# Editing a nanobody against a Paenibacillus DUF7716 domain-containing protein

The target is a DUF7716 domain-containing protein from Paenibacillus.

Target sequence: MDKLLKFEEVLLYSNKFSWADSLFLPVSKDWSISSYCAVLNMDDLEDDEELPQFALENNLIYALNMSDVQDMVKNAKEQRPELSVFELFDAFLYYYQNDAFMLFE

Starting nanobody, numbered sequentially along the chain: EVQLQASGGGLVQPGGSLRLSCAASGIIVSDMAMSWYRQAPGKQREVVATIFSDGSIMYQDSVEGRFTISRDMAKNTVYLQMNSLKPEDTAVYFCNAQDIWRPGEGYWGQGTQVTVSS

Co-folded model of the target and the binder:
């Protein structure tokens, strides 16, 4: 069932979500750990749809595939086992902007 | 100063139960995302259960239905009730608090060892 989540929930529990789904975040791009977001399946889109209806109704845009989020989180934890959710968020933004893993040194 | 004191670990047979406690001072548990993490030898530390400041709860899939996180506001304490324990639950368990007022820092308690073996 499609529902709004807080981004901190997705960052902390990324492995609960299907790798085949996609992360959607607010169109405003003033993202934070408290941003409402969604993890949605894009396989059921109609031919004339670019985004799931739930994303449109909640002013969300595509950000990353969940497989990329999961890889980013795994990489960050391998560097520092005691990461805060704020540091995971920083690593997410770096990955989103650079298509590369953030280094924590 | 923030202090998180985790306790309640021990040796238990498969199918048994333990209750972990995390007594907090220097913070108010209802203002924090309070989590239990665990780390088995040679593995990454992983989140197990979280109670967020708004009272919503998330569990890792491998423990959902067996573990229950709760908090007692009067005692400023977070609990993890662990039922139906399995050998794969063997790990050091850590209490964590993420402070929404002081971004960039989490607070960690000492680990408490949980060992599930016959």
């Amino acid at each position: 069932m499609d529902k709004l989540l807080k981004f901190e929930e997705v960052l902390l529990y990324s492995n609960k979500f299907s790798w085949a789904d996609s992360l959607f975040l607010p169109v405003s791009k003033d993202w934070s750990i408290s941003s409402y977001c969604a993890v949605l399946n894009m396989d059921d889109l109609e031919d004339d749809e670019e985004l799931p209806q739930f994303a449109l109704e909640n002013n969300l845009i595509y950000a990353l595939n969940m497989s990329d989020v999961q890889d980013m989180v795994k990489n960050a934890k391998e560097q520092r086992p005691e990461l805060s959710v704020f540091e995971l968020f920083d690593a997410f933004l770096y990955y989103y902007q650079n298509d590369a893993f953030m280094l924590f040194e | 100063e923030v202090q998180l004191q985790a306790s309640g670990g021990g040796l238990v047979q498969p199918g048994g139960s333990l209750r972990l406690s995390c007594a907090a001072s220097g913070i108010i548990v209802s203002d924090m995302a309070m989590s239990w993490y665990r780390q088995a030898p040679g593995k990454q530390r992983e989140v197990v259960a979280t109670i967020f400041s708004d009272g919503s709860i998330m569990y890792q899939d491998s423990v959902e239905g067996r573990f229950t996180i709760s908090r007692d506001m009067a005692k400023n304490t977070v609990y993890l009730q662990m039922n139906s324990l399995k050998p794969e639950d063997t790990a050091v368990y850590f209490c964590n608090a993420q402070d929404i007022w002081r971004p960039g820092e989490g607070y960690w308690g000492q680990g408490t060892q949980v060992t599930v073996s016959s």

Every structure and change in binding described here is a computed prediction, not a measurement.

## Trial 1

Is p.Phe52Met an upgrade over the template, the best binder so far and for now the starting nanobody?

Prediction: No, it is a large downgrade. In the binder's CDR2 loop, Phe52 rests against target Glu8, Glu9 and Leu12. With methionine, the binder cannot be placed reliably on the target. A flexible chain may be a poor substitute for the flat ring.

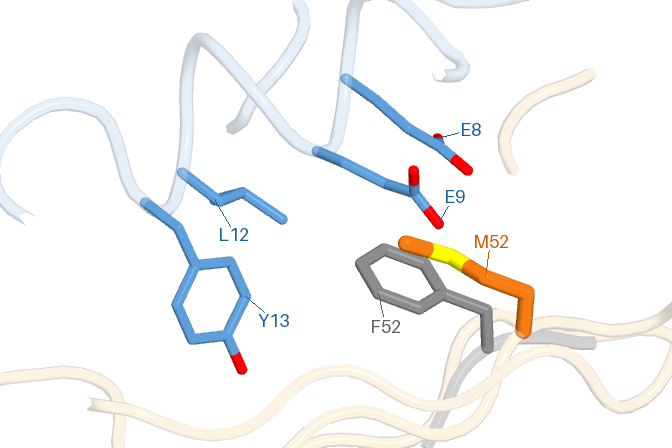
The p.Phe52Met site, with the old side chain gray, the new one orange, and target Glu8, Glu9, Leu12 and Tyr13 blue. Here and below, any dashes link polar atoms that lie close in one sampled model; the text follows the consensus of the predictions, so the two can differ.

## Trial 2

Does p.Phe52Tyr weaken the interaction with the target?

Prediction: Yes, it weakens it greatly. Tyrosine adds only a hydroxyl to the ring, yet no dependable binding arrangement emerges. That polar tip may fit badly where phenylalanine meets the target's helix.

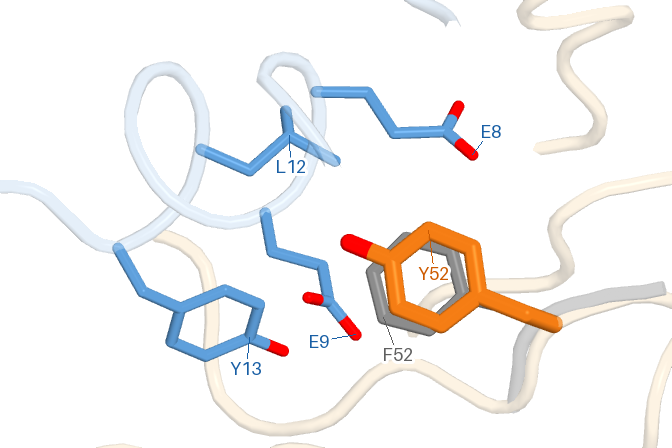
The p.Phe52Tyr variant overlaid on the template's pose, near target Glu8, Glu9, Leu12 and Tyr13.

## Trial 3

What would you expect if p.Met58Tyr were applied to the binder?

Prediction: Expect weaker binding. Met58 in CDR2 lies against target Glu9, Tyr13 and Lys16, and its backbone hydrogen-bonds to that tyrosine. The variant's placement is uncertain, perhaps because a rigid ring is too bulky here.

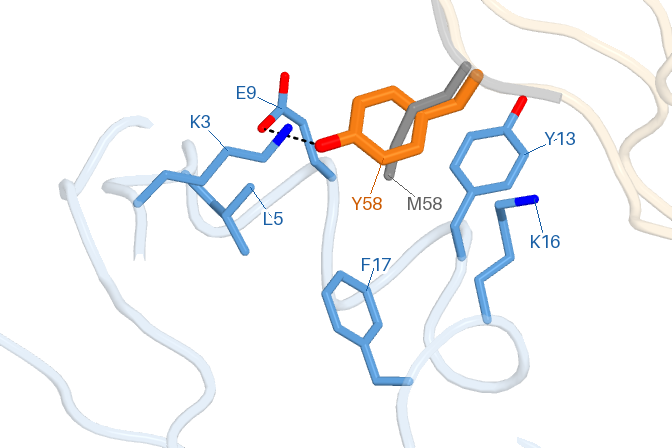
The p.Met58Tyr site among target residues including Glu9, Tyr13 and Lys16.

## Trial 4

Does the p.Tyr59Phe variant retain less affinity than the template?

Prediction: Yes, it retains less. Tyr59 in CDR2 hydrogen-bonds to target Lys16 through its backbone, which phenylalanine could also do. The variant nevertheless has no convincing fit, and the contacts do not explain why.

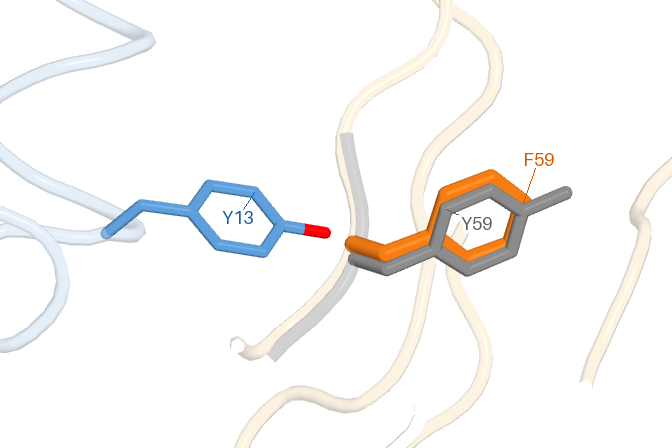
The p.Tyr59Phe site beside target Tyr13.

## Trial 5

Can p.Thr50Tyr be regarded as beneficial for engaging the target?

Prediction: No, it is highly detrimental. Thr50 in CDR2 nestles against target Tyr13 and hydrogen-bonds to it through both backbone and side chain. The variant has no well-defined complex, suggesting that the much larger tyrosine disrupts this close fit.

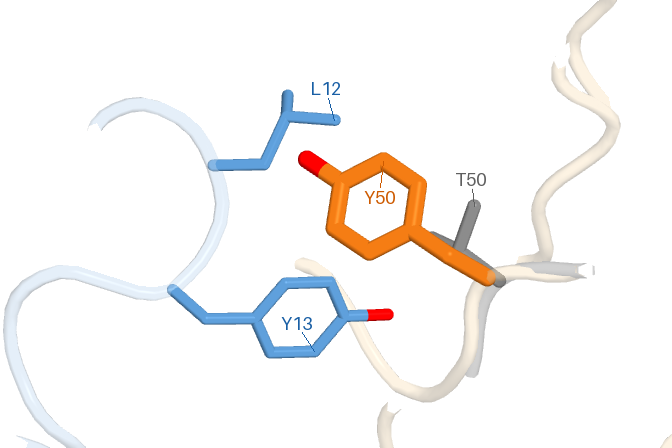
The p.Thr50Tyr variant overlaid on the template's pose, near target Leu12 and Tyr13.

## Trial 6

Is p.Gly106Arg an upgrade over the template?

Prediction: No, it is a steep downgrade. Gly106, in the binder's CDR3 loop, makes no lasting target contact, and arginine leaves the binder's position unresolved. Its long, charged side chain may be hard to accommodate.

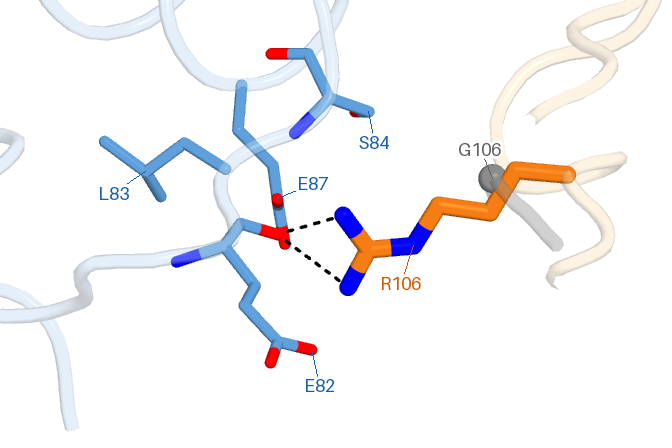
The p.Gly106Arg site with target Glu82, Leu83, Ser84 and Glu87.

## Trial 7

Does p.Gln98Asp weaken the interaction?

Prediction: Yes, severely. Gln98 in CDR3 leans on target Val85 and Phe86, whereas the variant finds no reliable fit. Placing a short, charged side chain beside these nonpolar residues probably carries a cost for shedding water.

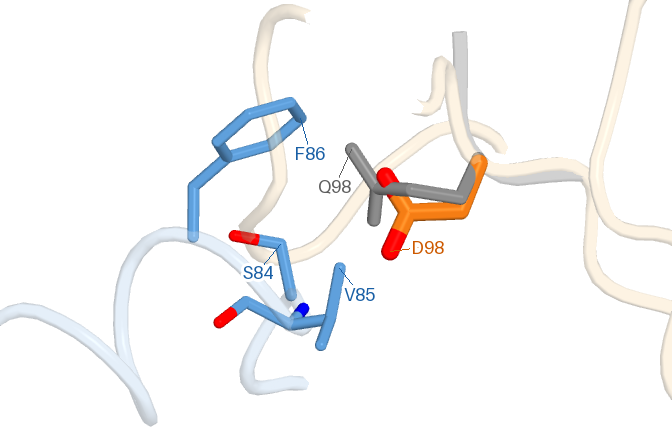
The p.Gln98Asp variant overlaid on the template's pose, near target Ser84, Val85 and Phe86.

## Trial 8

What would you expect from p.Gly106Asn?

Prediction: Expect much stronger binding. Where glycine has no steady partner, Asn106 hydrogen-bonds to the backbone of target Glu82 and sits against target Ser84. A compact, neutral amide seems to suit this target loop better than arginine does.

The gain comes even though binder Asp54 loses its salt bridge to target Lys6 and binder Gln98 loses contact with target Phe86. This variant becomes the template.

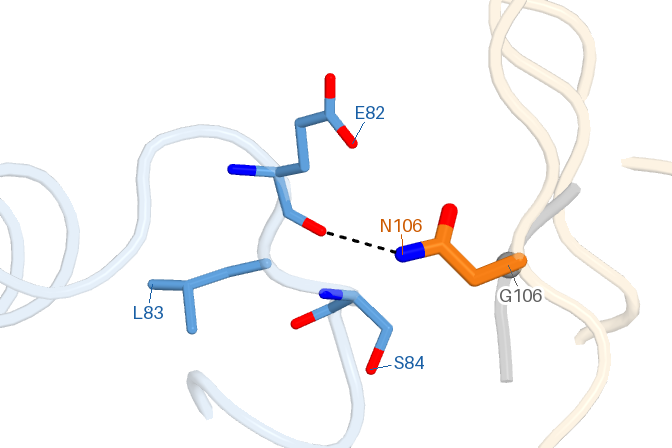
The p.Gly106Asn site with target Glu82, Leu83 and Ser84.

## Trial 9

Does the p.Pro103Arg variant retain less affinity than the template?

Prediction: No, it holds more. Pro103 in CDR3 lies against target Phe86. Arginine keeps that contact and adds a salt bridge to target Asp90, plausibly because it combines a hydrocarbon stem with a positive tip. The edit joins Asn106 in the template.

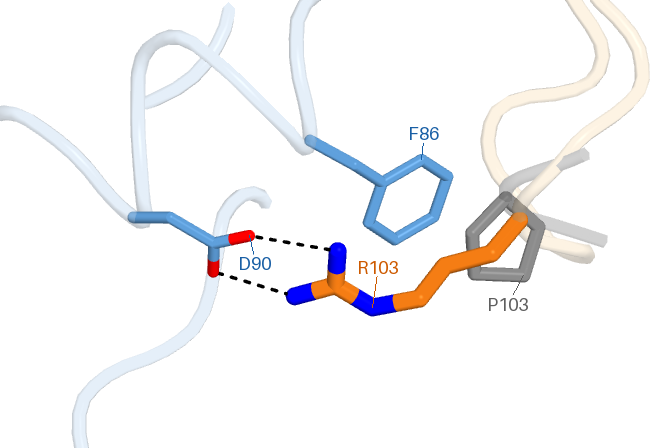
The p.Pro103Arg site with target Phe86 and Asp90.

## Trial 10

Can p.Arg103Ile be regarded as beneficial?

Prediction: No, it is detrimental. Isoleucine still meets target Phe86 but cannot pair with target Asp90. Nonpolar contact alone apparently falls short of what arginine supplies.

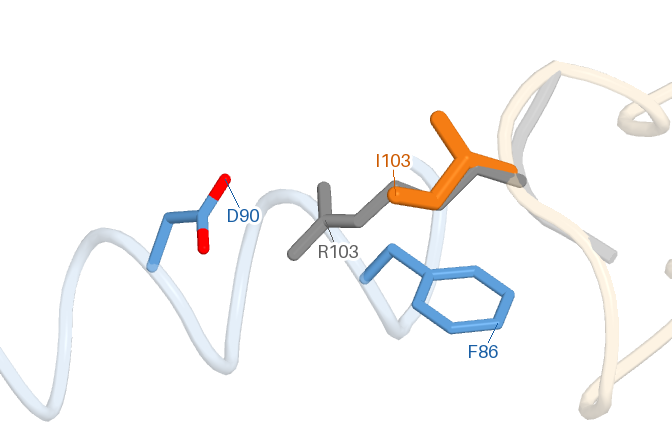
The p.Arg103Ile site with target Phe86 and Asp90.

## Trial 11

Is p.Arg103Ser an upgrade for binding?

Prediction: No, it is a downgrade. The short serine only grazes target Phe86, and the salt bridge to target Asp90 disappears. A contact gained between binder Gln44 and target Glu78 seems too little to compensate.

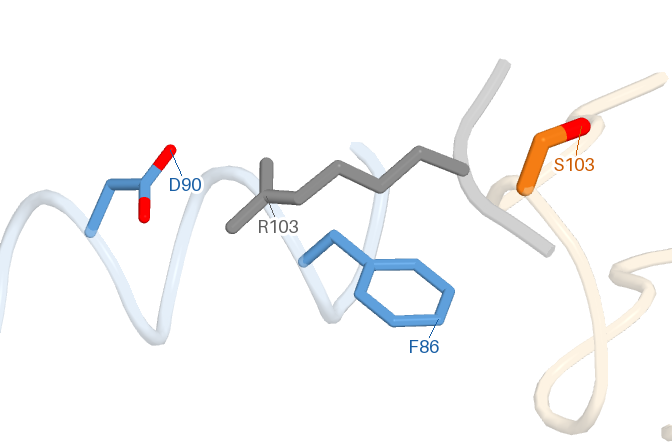
The p.Arg103Ser site with target Phe86 and Asp90.

## Trial 12

Does p.Phe52Gly weaken the interaction?

Prediction: Yes, it does. Removing this CDR2 side chain gives up the contacts with target Glu8, Glu9 and Leu12, and glycine makes no stable ones in their place. Together with the methionine and tyrosine results, this suggests a preference for the plain phenyl ring.

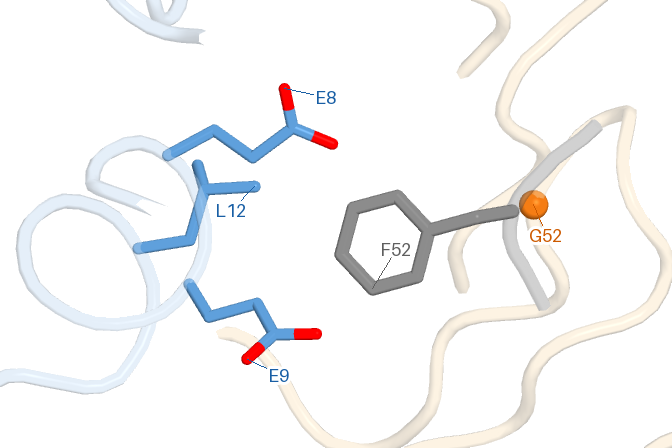
The p.Phe52Gly site with target Glu8, Glu9 and Leu12.

## Trial 13

What would you expect if the binder carried p.Arg103Trp?

Prediction: Expect much weaker binding. Despite its size, tryptophan scarcely reaches target Phe86, and it forms no salt bridge with target Asp90. Losing both of arginine's roles probably outweighs the contacts that binder Asp54, Gln98 and Ile100 gain with target Lys6, Val85 and Ile33, respectively.

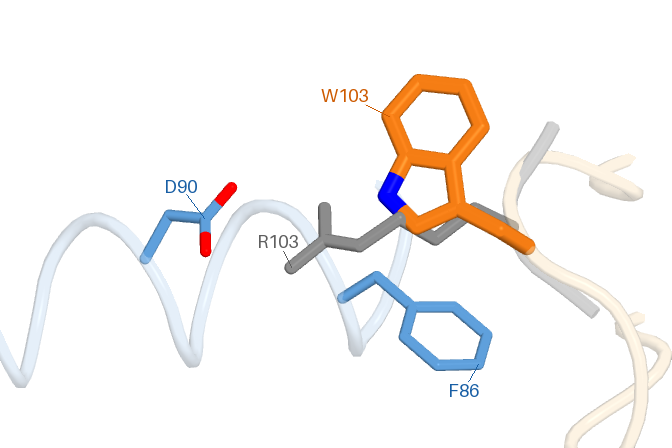
The p.Arg103Trp site with target Phe86 and Asp90.

## Trial 14

Does the p.Ile100Leu variant retain less affinity than the template?

Prediction: No, it holds more. Ile100 in CDR3 only brushes target Glu8, Ile33 and Phe86, while leucine settles against target Glu8, Ile33 and Val85. The two side chains are the same size, so branching farther from the backbone likely improves the fit. Binder Phe52 loses contact with target Glu8. The edit joins Arg103 and Asn106 in the template.

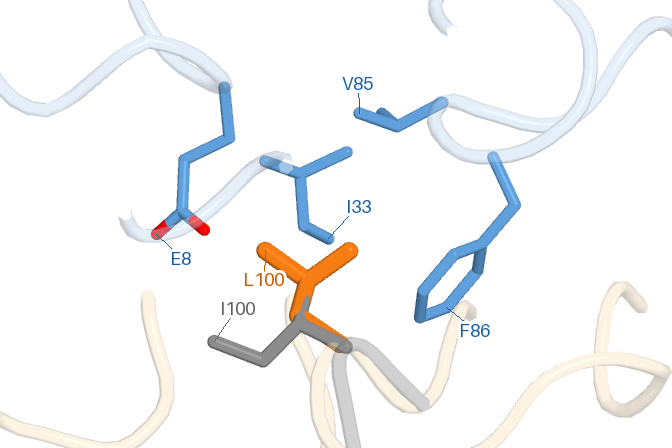
The p.Ile100Leu site with target Glu8, Ile33, Val85 and Phe86.

## Trial 15

Can p.Leu100Met be regarded as beneficial?

Prediction: No, it is essentially inconsequential. Methionine keeps the contacts with target Ile33 and Val85, while the one with target Glu8 passes back to binder Phe52. Either side chain seems able to cover this nonpolar patch, and the template keeps leucine.

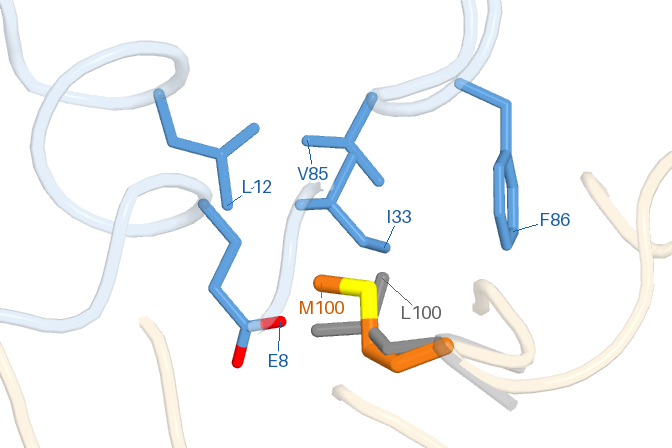
The p.Leu100Met site with target Glu8, Leu12, Ile33, Val85 and Phe86.

## Trial 16

Is p.Leu100His an upgrade over the template?

Prediction: No, it is a downgrade. Histidine touches the same target residues as leucine and adds a hydrogen bond to target Glu8. That bond may not repay the cost of burying a polar ring against target Ile33 and Val85, even with binder Phe52 touching the glutamate again.

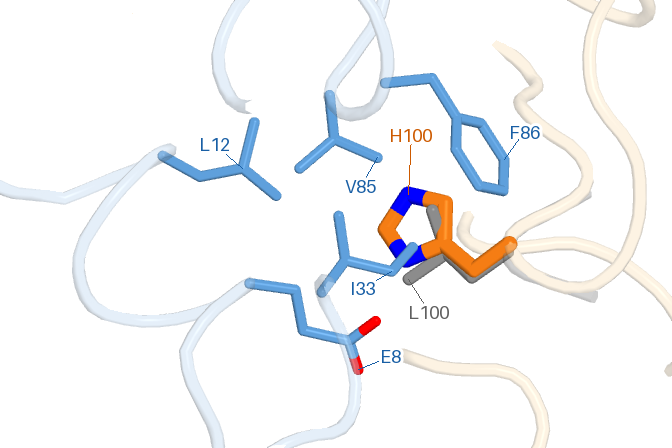
The p.Leu100His site with target Glu8, Leu12, Ile33, Val85 and Phe86.

## Trial 17

Does p.Met58Lys weaken the interaction?

Prediction: Yes, sharply. With lysine in this CDR2 position, the complex has no trustworthy arrangement. Although target Glu9 offers an opposite charge, methionine also lies against target Tyr13 and Lys16, so a positive charge here might be partly buried or repelled.

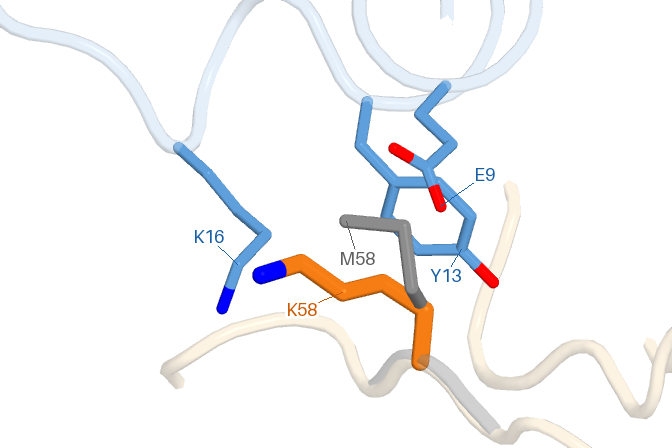
The p.Met58Lys variant overlaid on the template's pose, near target Glu9, Tyr13 and Lys16.

## Trial 18

What would you expect from p.Tyr59Asn?

Prediction: Expect roughly unchanged binding. The backbone hydrogen bond to target Lys16 survives. Binder Glu64 loses its salt bridge to that lysine, while binder Gln60 gains contact with target Tyr13. The ring appears dispensable here, which leaves phenylalanine's result on the earlier template unexplained. The template keeps Tyr59.

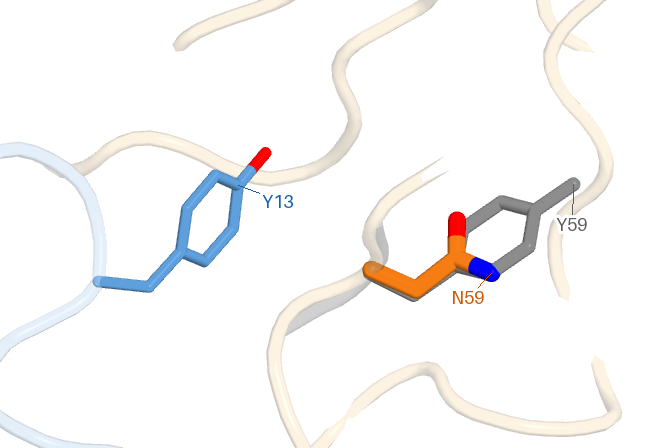
The p.Tyr59Asn site beside target Tyr13.

## Trial 19

Does the p.Met58Val variant retain less affinity than the template?

Prediction: No, it retains about the same. Valine preserves the contacts with target Glu9, Tyr13 and Lys16, including the backbone hydrogen bond, and binder Phe52 regains target Glu8. Given the tyrosine and lysine results, a modest nonpolar side chain seems to be what fits. The template keeps Met58.

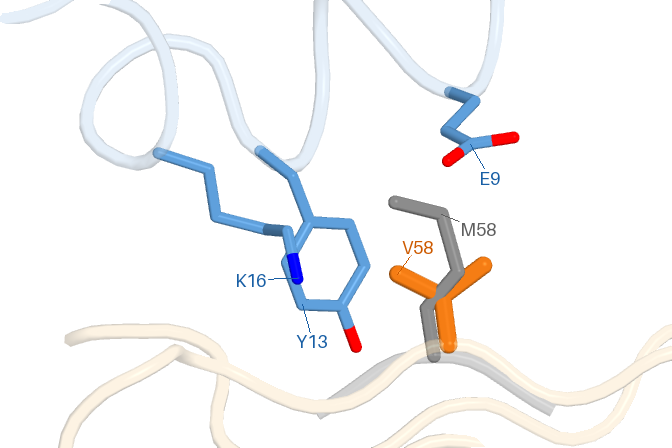
The p.Met58Val site with target Glu9, Tyr13 and Lys16.

## The final design

The best design carries p.Ile100Leu, p.Pro103Arg and p.Gly106Asn, all in CDR3. It is predicted to bind far better than the starting nanobody, and its interface is modelled with confidence.

Final sequence: EVQLQASGGGLVQPGGSLRLSCAASGIIVSDMAMSWYRQAPGKQREVVATIFSDGSIMYQDSVEGRFTISRDMAKNTVYLQMNSLKPEDTAVYFCNAQDLWRRGENYWGQGTQVTVSS

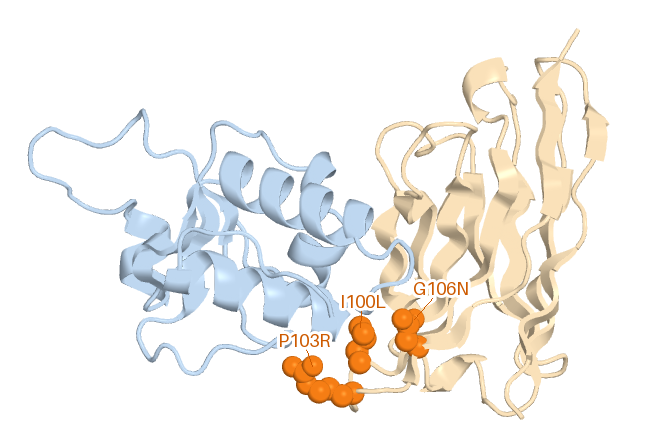
The whole final complex, with the target pale blue, the binder pale orange and the side chains that differ from the start as orange spheres.

## What this target wants from a binder

The predictions favor preserving the CDR2 surface that meets target Glu9, Leu12, Tyr13 and Lys16. On the binder, that means a small hydrogen-bonding threonine at 50, phenylalanine at 52, methionine or valine at 58, and a backbone hydrogen bond from 59.

The binder's framework also takes part, though no trial edits it. Asp61 and Glu64 pair with target Lys16, Arg45 and Trp108 meet target Glu82, Val47 touches target Tyr13, and Gln44 hydrogen-bonds to the backbone of target Lys74.

In CDR3, the predictions favor keeping glutamine at 98 beside target Ser84 and Val85, with leucine or methionine at 100 to cover target Ile33 and Val85. They also favor arginine at 103 to reach both target Phe86 and Asp90, and asparagine at 106 to bond with the backbone of target Glu82.

They disfavor tyrosine at binder positions 50, 52 and 58, methionine or glycine at 52, phenylalanine at 59, histidine at 100, and giving up the salt bridge at 103. Added charge appears to need a well-placed partner: Arg103 improves predicted binding, whereas Lys58, Asp98 and Arg106 each greatly reduce it.